# Nanobody designs against a PepSY-like protein

The target is the beta-lactamase-inhibitor-like PepSY-like domain-containing protein from Cytophagales.

Target sequence: MKKVVAILSLVLFAGAMQTSYASNSVIATEIQNDELVKITIDELPAPVKETLATPAYQNWSIEEAFYNKTKDHYELSVKNGAESKTLKFGKDGKEIK

Starting nanobody, numbered sequentially rather than by an antibody scheme: DVQLQESGGGLVQAGGSLRLSCAASGSTFKELMGGWWRQAPGKEREFVARIIGGTVADLADSVKGRFTISIDSAENTLALQMNRLKPEDTAVYYCFASGRGQYWGQGTQVTVSS

Predicted structure:
Amino acid sequence: MKKVVAILSLVLFAGAMQTSYASNSVIATEIQNDELVKITIDELPAPVKETLATPAYQNWSIEEAFYNKTKDHYELSVKNGAESKTLKFGKDGKEIK
Amino acid sequence: DVQLQESGGGLVQAGGSLRLSCAASGSTFKELMGGWWRQAPGKEREFVARIIGGTVADLADSVKGRFTISIDSAENTLALQMNRLKPEDTAVYYCFASGRGQYWGQGTQVTVSS
Repeated sequence: MKKVVAILSLVLFAGAMQTSYASNSVIATEIQNDELVKITIDELPAPVKETLATPAYQNWSIEEAFYNKTKDHYELSVKNGAESKTLKFGKDGKEIK
Repeated sequence: DVQLQESGGGLVQAGGSLRLSCAASGSTFKELMGGWWRQAPGKEREFVARIIGGTVADLADSVKGRFTISIDSAENTLALQMNRLKPEDTAVYYCFASGRGQYWGQGTQVTVSS
């Protein structure tokens, strides 16, 4: 999951390099985050559920599911014992690498 | 918080049938990935069957054609129908659910005698 953090304000420099008072200009560095919406498993597209039901995914349990509104795809937090990862799928059920 | 309670285990002769049931509270199996895993003595826990979002079933190759998984939405239960049981099906069977974290039942013993 990615988040946007916007902390700071921008102080504009006047004109052509004129003198300025000592000012603290801190440009907010936005860490662009995707907008994720938590969803239930039944809200996954049928092709995604079918892909998950194949042998390649059999040992992975779905911890949480999200719809990524920014990229228009689905993201699943999955576990296999102590191993965790994020799987990404288009609505057609194809995994996105 | 999801809680799972299994029932239906027991002793059965080879070739027989058992039906396991798992009741859930705190969420519905339709909204989750519900399933069954089993652990035989001296072996690692292994996947048996699951149903994803109440609609797509997936079964281990060793049980395909003999076991069926289903959800009763009215009772919010997950069932495992086990037919043509073999001694190698002897294990503790665990109900499992995920989708808002992971939840395990306490397990129910299935013993298949030859």

All structures and binding outcomes here are computational predictions, and none has been measured.

## CDR3 and the target strand

The starting nanobody is the first incumbent, the design to beat. What happens when its CDR3 takes the replacements S98V/G101A?

Result: The modelled interface deteriorates sharply, leaving no reliable pose. In the incumbent, S98 hydrogen-bonds to the backbone of target I62, and G101 pairs backbone to backbone with target E63. Valine lacks serine's hydroxyl and alanine restricts the loop, so either could disturb this pairing.

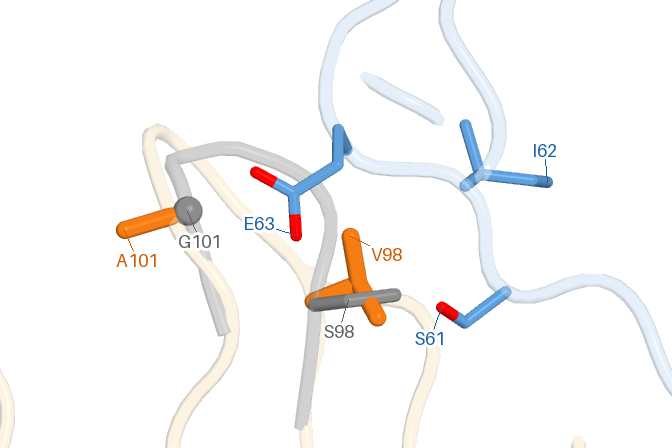
S98V/G101A laid onto the earlier pose near target S61, I62 and E63, with old side chains gray, new ones orange and target residues blue. Dashes in these pictures mark polar contacts in a single prediction; the text goes by what most predictions agree on, which may be fewer bonds.

## CDR2 and the target helix

How does the binder fare with T28N in CDR1 and V56A/D58Q in CDR2?

Result: This design comes out ahead in the prediction and becomes the incumbent. Binder position 58 keeps its contact with target A53, and the longer, neutral glutamine also reaches T54 and hydrogen-bonds to the target's own Q58. That may explain the gain, though no replacement is isolated. Binder A56 still rests on target K49 and E50, position 28 makes no lasting contact, and K30 loses its salt bridge to target D42.

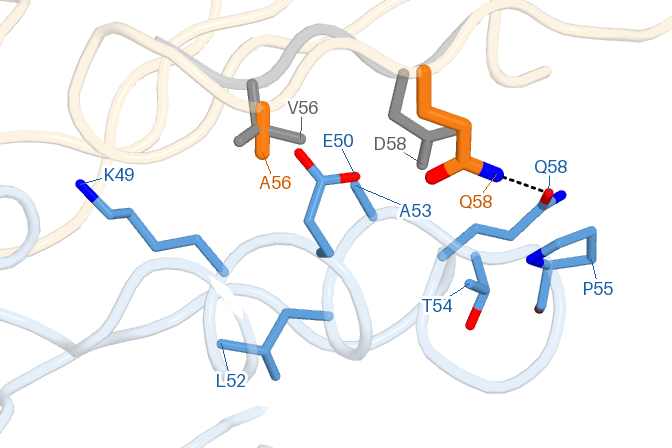
D58Q and V56A beside target K49, E50, A53, T54 and Q58.

Now consider I52R/A56V/A57S, all in CDR2. Does the prediction rise or fall?

Result: It falls far behind, with no trustworthy pose. Binder I52 had nestled against target K49, L52 and A53, a largely nonpolar patch where arginine would bring bulk and a charge close to lysine. That seems a likelier cause than restoring the original V56, which lay on target K49 and E50, or altering A57, which only grazes target A53.

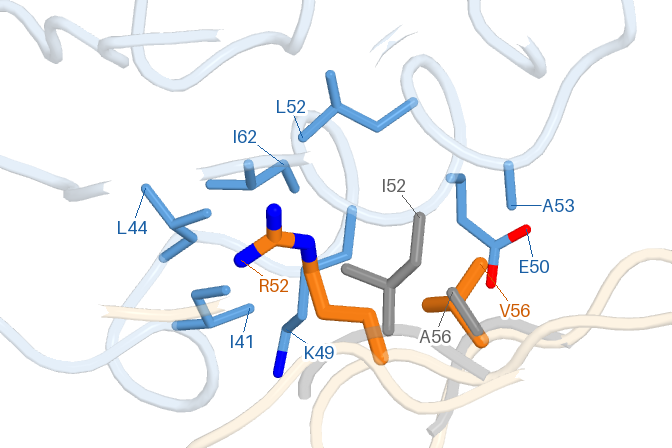
I52R and A56V laid onto the earlier pose near target K49, E50, L52 and A53.

What do three aromatic residues in CDR2, R50Y/G53Y/T55W, do?

Result: They are predicted to be strongly deleterious, and no convincing complex forms. Binder R50 had hydrogen-bonded to several backbone groups around target L52 and Y57, a network that tyrosine's single hydroxyl is unlikely to reproduce. Large rings replacing binder G53 and T55 may also crowd target K49, formerly T55's hydrogen-bond partner.

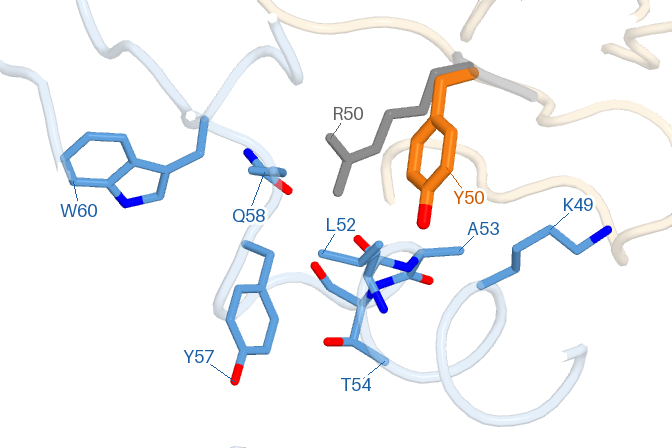
R50Y laid onto the earlier pose near target L52, Y57, Q58 and W60.

What follows from pairing I52V in CDR2 with Q102E in CDR3?

Result: The modelled interface improves, and both replacements are carried forward. The smaller V52 retains contact with target K49, L52 and A53. Binder E102 forms a salt bridge with target K79, although it also sits near the like-charged E63. Binder S98 settles against target S61 and I62, while T55 loses its hydrogen bond to target K49. The gain could come from either replacement.

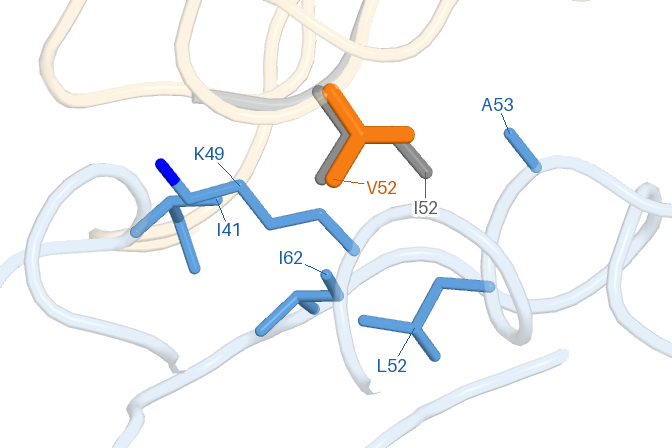
I52V among target I41, K49, L52, A53 and I62.

## CDR3 alongside the other loops

How does the incumbent respond to G53S/T55I in CDR2 with G99Y in CDR3?

Result: The design comes out far behind in the prediction, despite new contacts. Binder S53 hydrogen-bonds to target D42 and K49, I55 leans on K49, and Y99 lies against I41 and I62. However, the backbone bonds from binder 99 to target I62 and from binder E31 to target I41 disappear, as does F96's contact with target S61. The added bulk may shift the loops out of place.

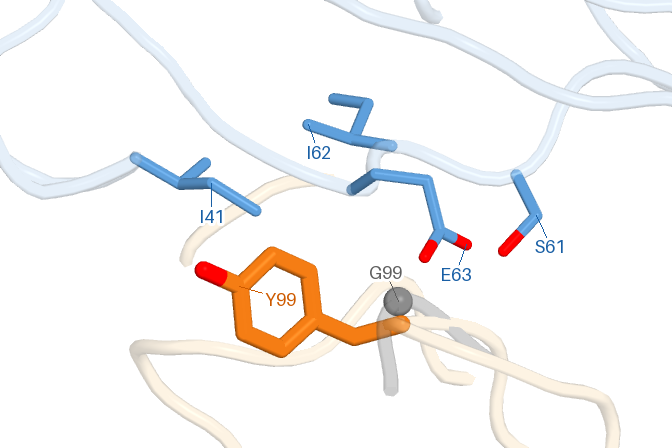
G99Y near target I41 and I62, with the old binder laid onto the new pose.

What about one replacement in each CDR, L32N/A56S/F96Y?

Result: The modelled interface deteriorates greatly. Binder positions 32 and 56 keep their contacts, but Y96 no longer rests on target S61, and G101 loses its backbone bond to target E63. Tyrosine's extra hydroxyl may displace CDR3, although a polar residue at 32 could also unsettle CDR1.

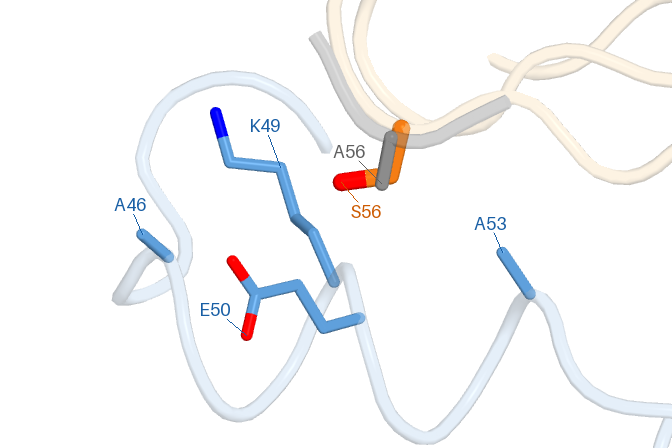
A56S beside target A46, K49, E50 and A53.

Where do three aliphatic replacements, T55V/F96L/R100L, leave the design?

Result: It is behind the incumbent in the prediction. Binder V55 gains contact with target K49, but L96 loses S61, suggesting that leucine cannot stand in for the phenylalanine ring. Binder L100 only skims the target, as arginine did, and removes a positive charge near the acidic target E63.

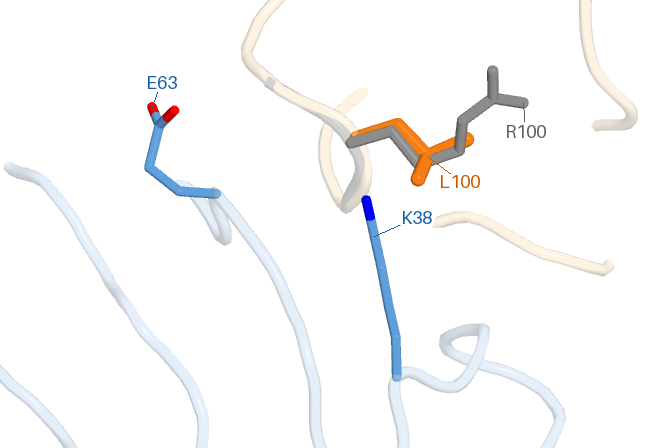
R100L near target K38 and E63.

And what if binder positions 55 and 100 shrink instead, through T55S/R100G?

Result: The pair is predicted to be deleterious. Binder S55 stays peripheral, and G100 gains a backbone bond to target E63. Yet binder E31 loses its backbone bond to target I41, while F96 and S98 slip off target S61 and I62, respectively. A more flexible CDR3 may be responsible.

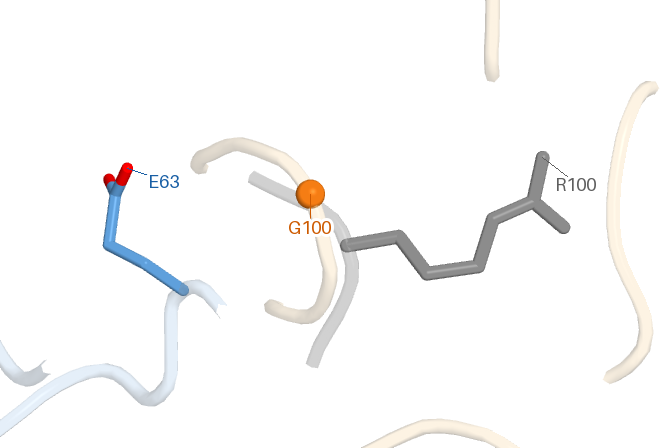
R100G beside target E63.

How does V52Q in CDR2 combine with F96M/R100N in CDR3?

Result: The design falls far behind in the prediction and has no dependable pose. Glutamine puts a polar amide where binder V52 met target K49, L52 and A53, and methionine removes the ring that lay on target S61. With the lightly contacting binder R100 replaced too, the cause cannot be singled out.

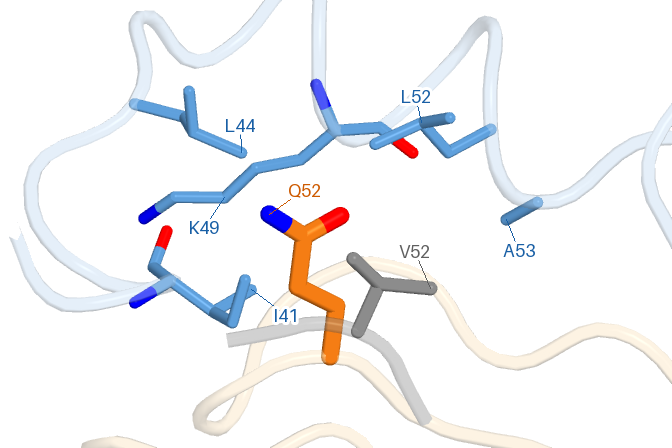
V52Q laid onto the earlier pose near target I41, K49, L52 and A53.

Suppose two original CDR2 residues return alongside a CDR3 ring, in V52I/A56V/G99F. What then?

Result: The modelled interface deteriorates. Binder positions 52 and 56 keep their partners. F99 spreads over target T40, I41 and I62 to E64 while retaining its backbone bond, and R100 gains a salt bridge to target E64. But binder E31 lets go of target T40 and I41, and F96 leaves S61. As with tyrosine, a ring at 99 appears to compete with CDR1 for space.

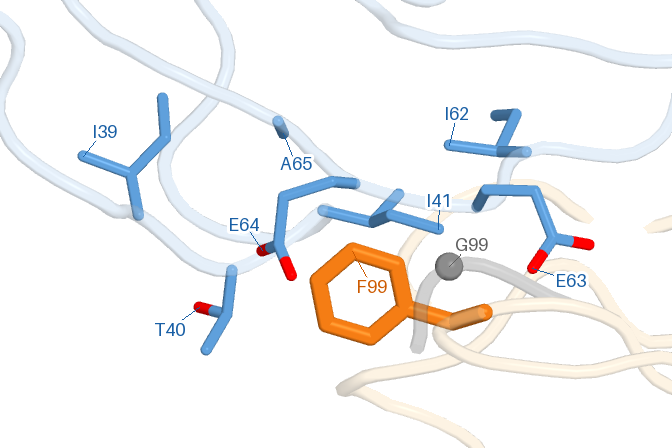
G99F among target T40, I41, I62, E63 and E64.

## CDR1 and neighbouring CDR2 positions

What is the effect of K30S in CDR1 with V52F/G53N in CDR2?

Result: The combination is predicted to be highly deleterious. Binder F52 keeps valine's partners and also reaches target I41 and I62, while S30 and N53 remain marginal. Binder E31 loses target T40 and I41, and M33 loses I62. The larger ring plausibly pushes CDR1 aside.

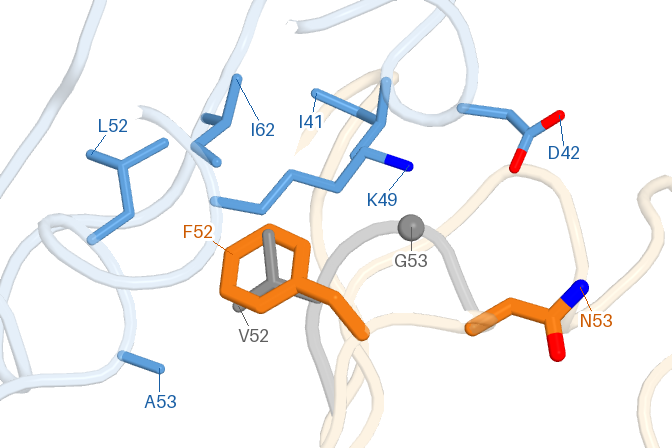
V52F and G53N near target I41, D42, K49, L52 and I62.

Does K30N/E31K/T55S, which includes a charge reversal in CDR1, shift the prediction?

Result: It is predicted to be neutral, so the incumbent stays. Binder K31 preserves the contact with target T40 and the backbone bond to I41, and adds contact with D42. N30 and S55 hardly engage the target. This suggests that backbone placement matters more than charge at position 31.

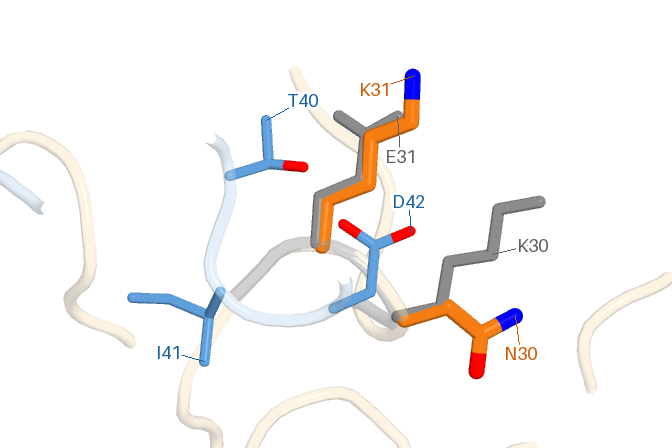
E31K and K30N beside target T40, I41 and D42.

What happens when K30N comes with two isoleucines, as K30N/L32I/A57I?

Result: The set is predicted to be beneficial and gives a new incumbent. Before and after, binder positions 30, 32 and 57 only brush target D42, I41 and A53, respectively, so the contacts do not explain the gain. Branched side chains might steady the loops, but that is conjecture.

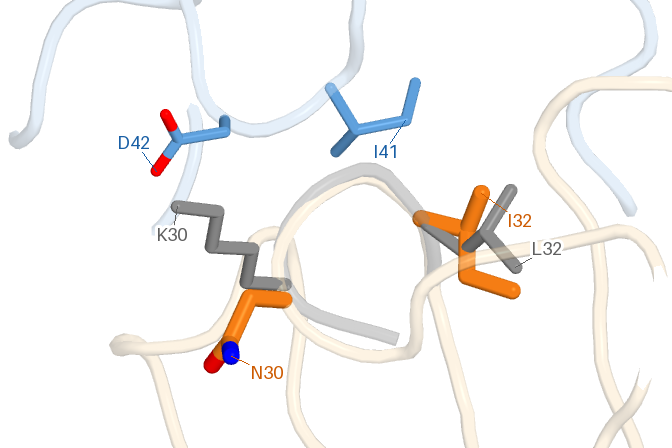
K30N and L32I near target I41 and D42.

## Around binder positions 57 and 58

How do two new charges, Q58R in CDR2 and S98D in CDR3, fare?

Result: The modelled interface deteriorates substantially. Binder R58 extends to target P55, and D98 adds a hydrogen bond to target S61, both keeping their earlier contacts. However, binder R50 loses its bonds to the backbone of target T54 and Y57, and F96 leaves S61. A second arginine near R50, or a partly buried aspartate, could be the cost.

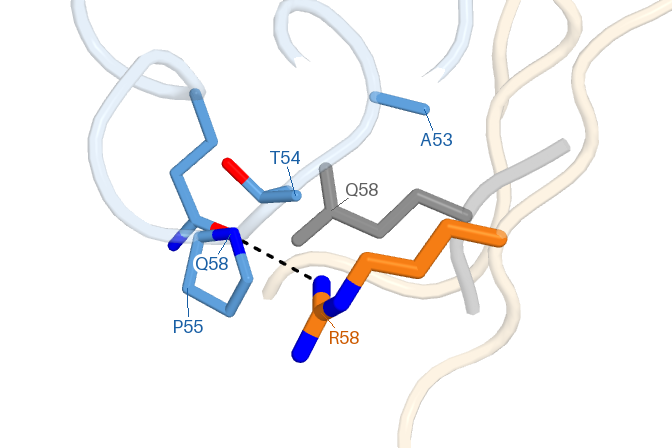
Q58R beside target A53, T54, P55 and Q58.

What does the binder make of E31F in CDR1 with I57T in CDR2?

Result: This design lands far behind in the prediction. Binder F31 has no stable contact, giving up target T40 and I41, while T57 remains peripheral. Binder R50, V52 and F96 also lose contacts. Since lysine was tolerated at 31, the trouble may be the rigid, nonpolar ring, though T57 could contribute.

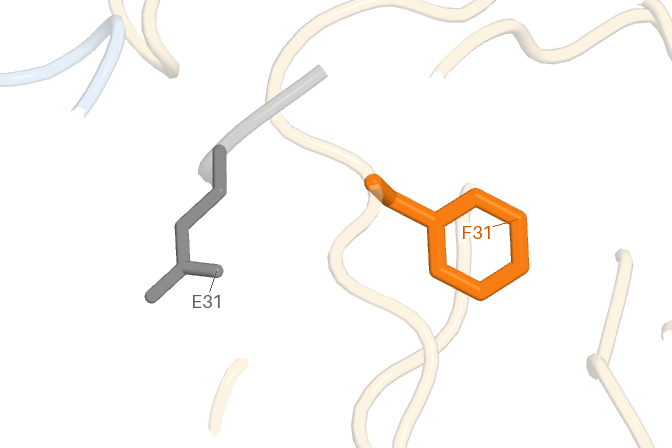
E31F, with the old binder laid onto the new pose and no target residue close enough to be drawn.

What comes of R50T/Q58W in CDR2 together with S98Y in CDR3?

Result: A large deterioration of the modelled interface follows. Binder T50 merely touches target A53, replacing arginine's backbone bonds to L52, T54 and Y57. W58 reaches target P55 but loses the hydrogen bond to target Q58, and Y98 abandons target S61 and I62 for Q58. Binder E31 and F96 also disengage. The added packing apparently cannot repay these losses.

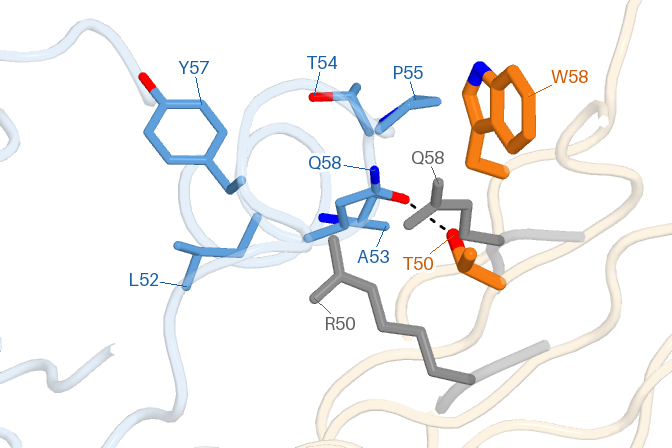
Q58W and R50T near target L52, A53, T54, P55, Y57 and Q58.

How does shortening two CDR2 residues, A56G/Q58N, compare?

Result: It is predicted to be markedly deleterious. Without its methyl group, binder position 56 scarcely meets target K49 and E50. N58 hydrogen-bonds to the backbone of target A53 but no longer reaches T54 or target Q58, and binder R50 loses its bond to T54. Both residues may simply be too short.

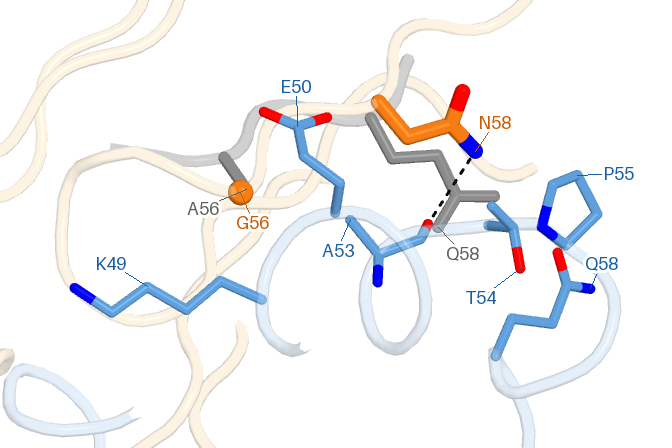
Q58N and A56G beside target K49, E50, A53, T54 and Q58.

What about the conservative pair I32V/I57L, in CDR1 and CDR2?

Result: The prediction is essentially unchanged, and the incumbent stands. Binder V32 and L57 graze target I41 and A53 just as the isoleucines did, suggesting that these positions accept similar aliphatic residues.

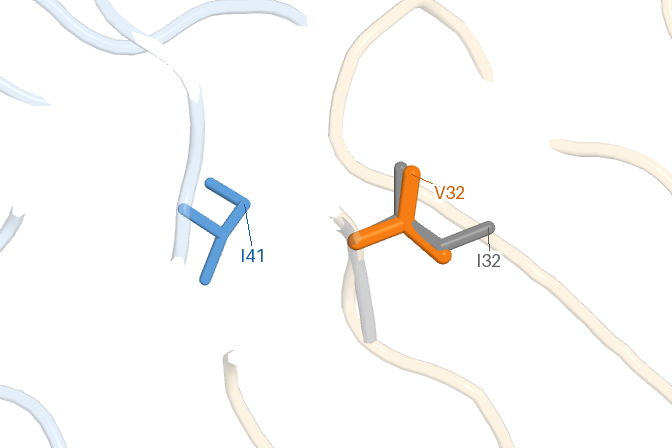
I32V near target I41.

## The whole interface

The best design carries T28N/K30N/L32I/I52V/V56A/A57I/D58Q/Q102E. It comes out far ahead of the start in the prediction, with a confidently modelled interface.

Final sequence: DVQLQESGGGLVQAGGSLRLSCAASGSNFNEIMGGWWRQAPGKEREFVARIVGGTAIQLADSVKGRFTISIDSAENTLALQMNRLKPEDTAVYYCFASGRGEYWGQGTQVTVSS

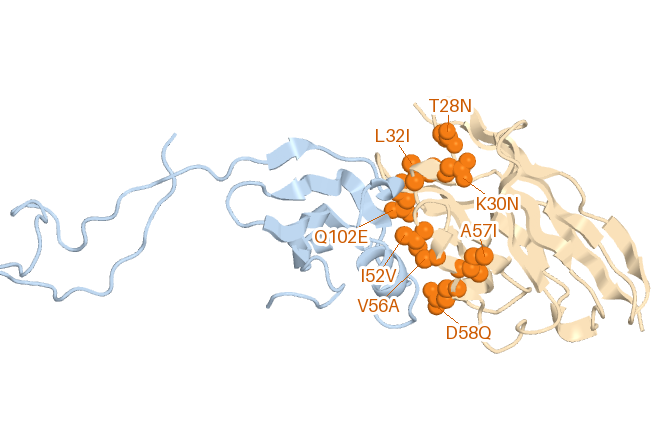
The final complex, with the target pale blue, the binder pale orange and side chains that differ from the start as orange spheres.

Because replacements always came in groups, each position's preference is an inference. Along the target's helix and following loop, the predictions favor binder R50 bonding to the backbone of L52, T54 and Y57. They favor a modest aliphatic residue at binder 52, a small side chain such as alanine at 56, and glutamine at 58, long enough to reach target Q58, which framework F47 also touches.

Along the target strand, they favor binder F96 against S61, with S98 and G99 bonding to the backbone of I62 and M33 resting on that residue. Binder E102 ends up hydrogen-bonded to target S61, and its earlier salt bridge to K79 is absent from the final model. At binder 31, glutamate or lysine preserves the backbone bond to target I41.

The predictions disfavor rings at binder 31, 52 and 99, polar residues at 52, and replacing R50, F96, S98 or R100. Above all, they favor keeping the backbone hydrogen bonds of all three loops over adding contacts that displace them.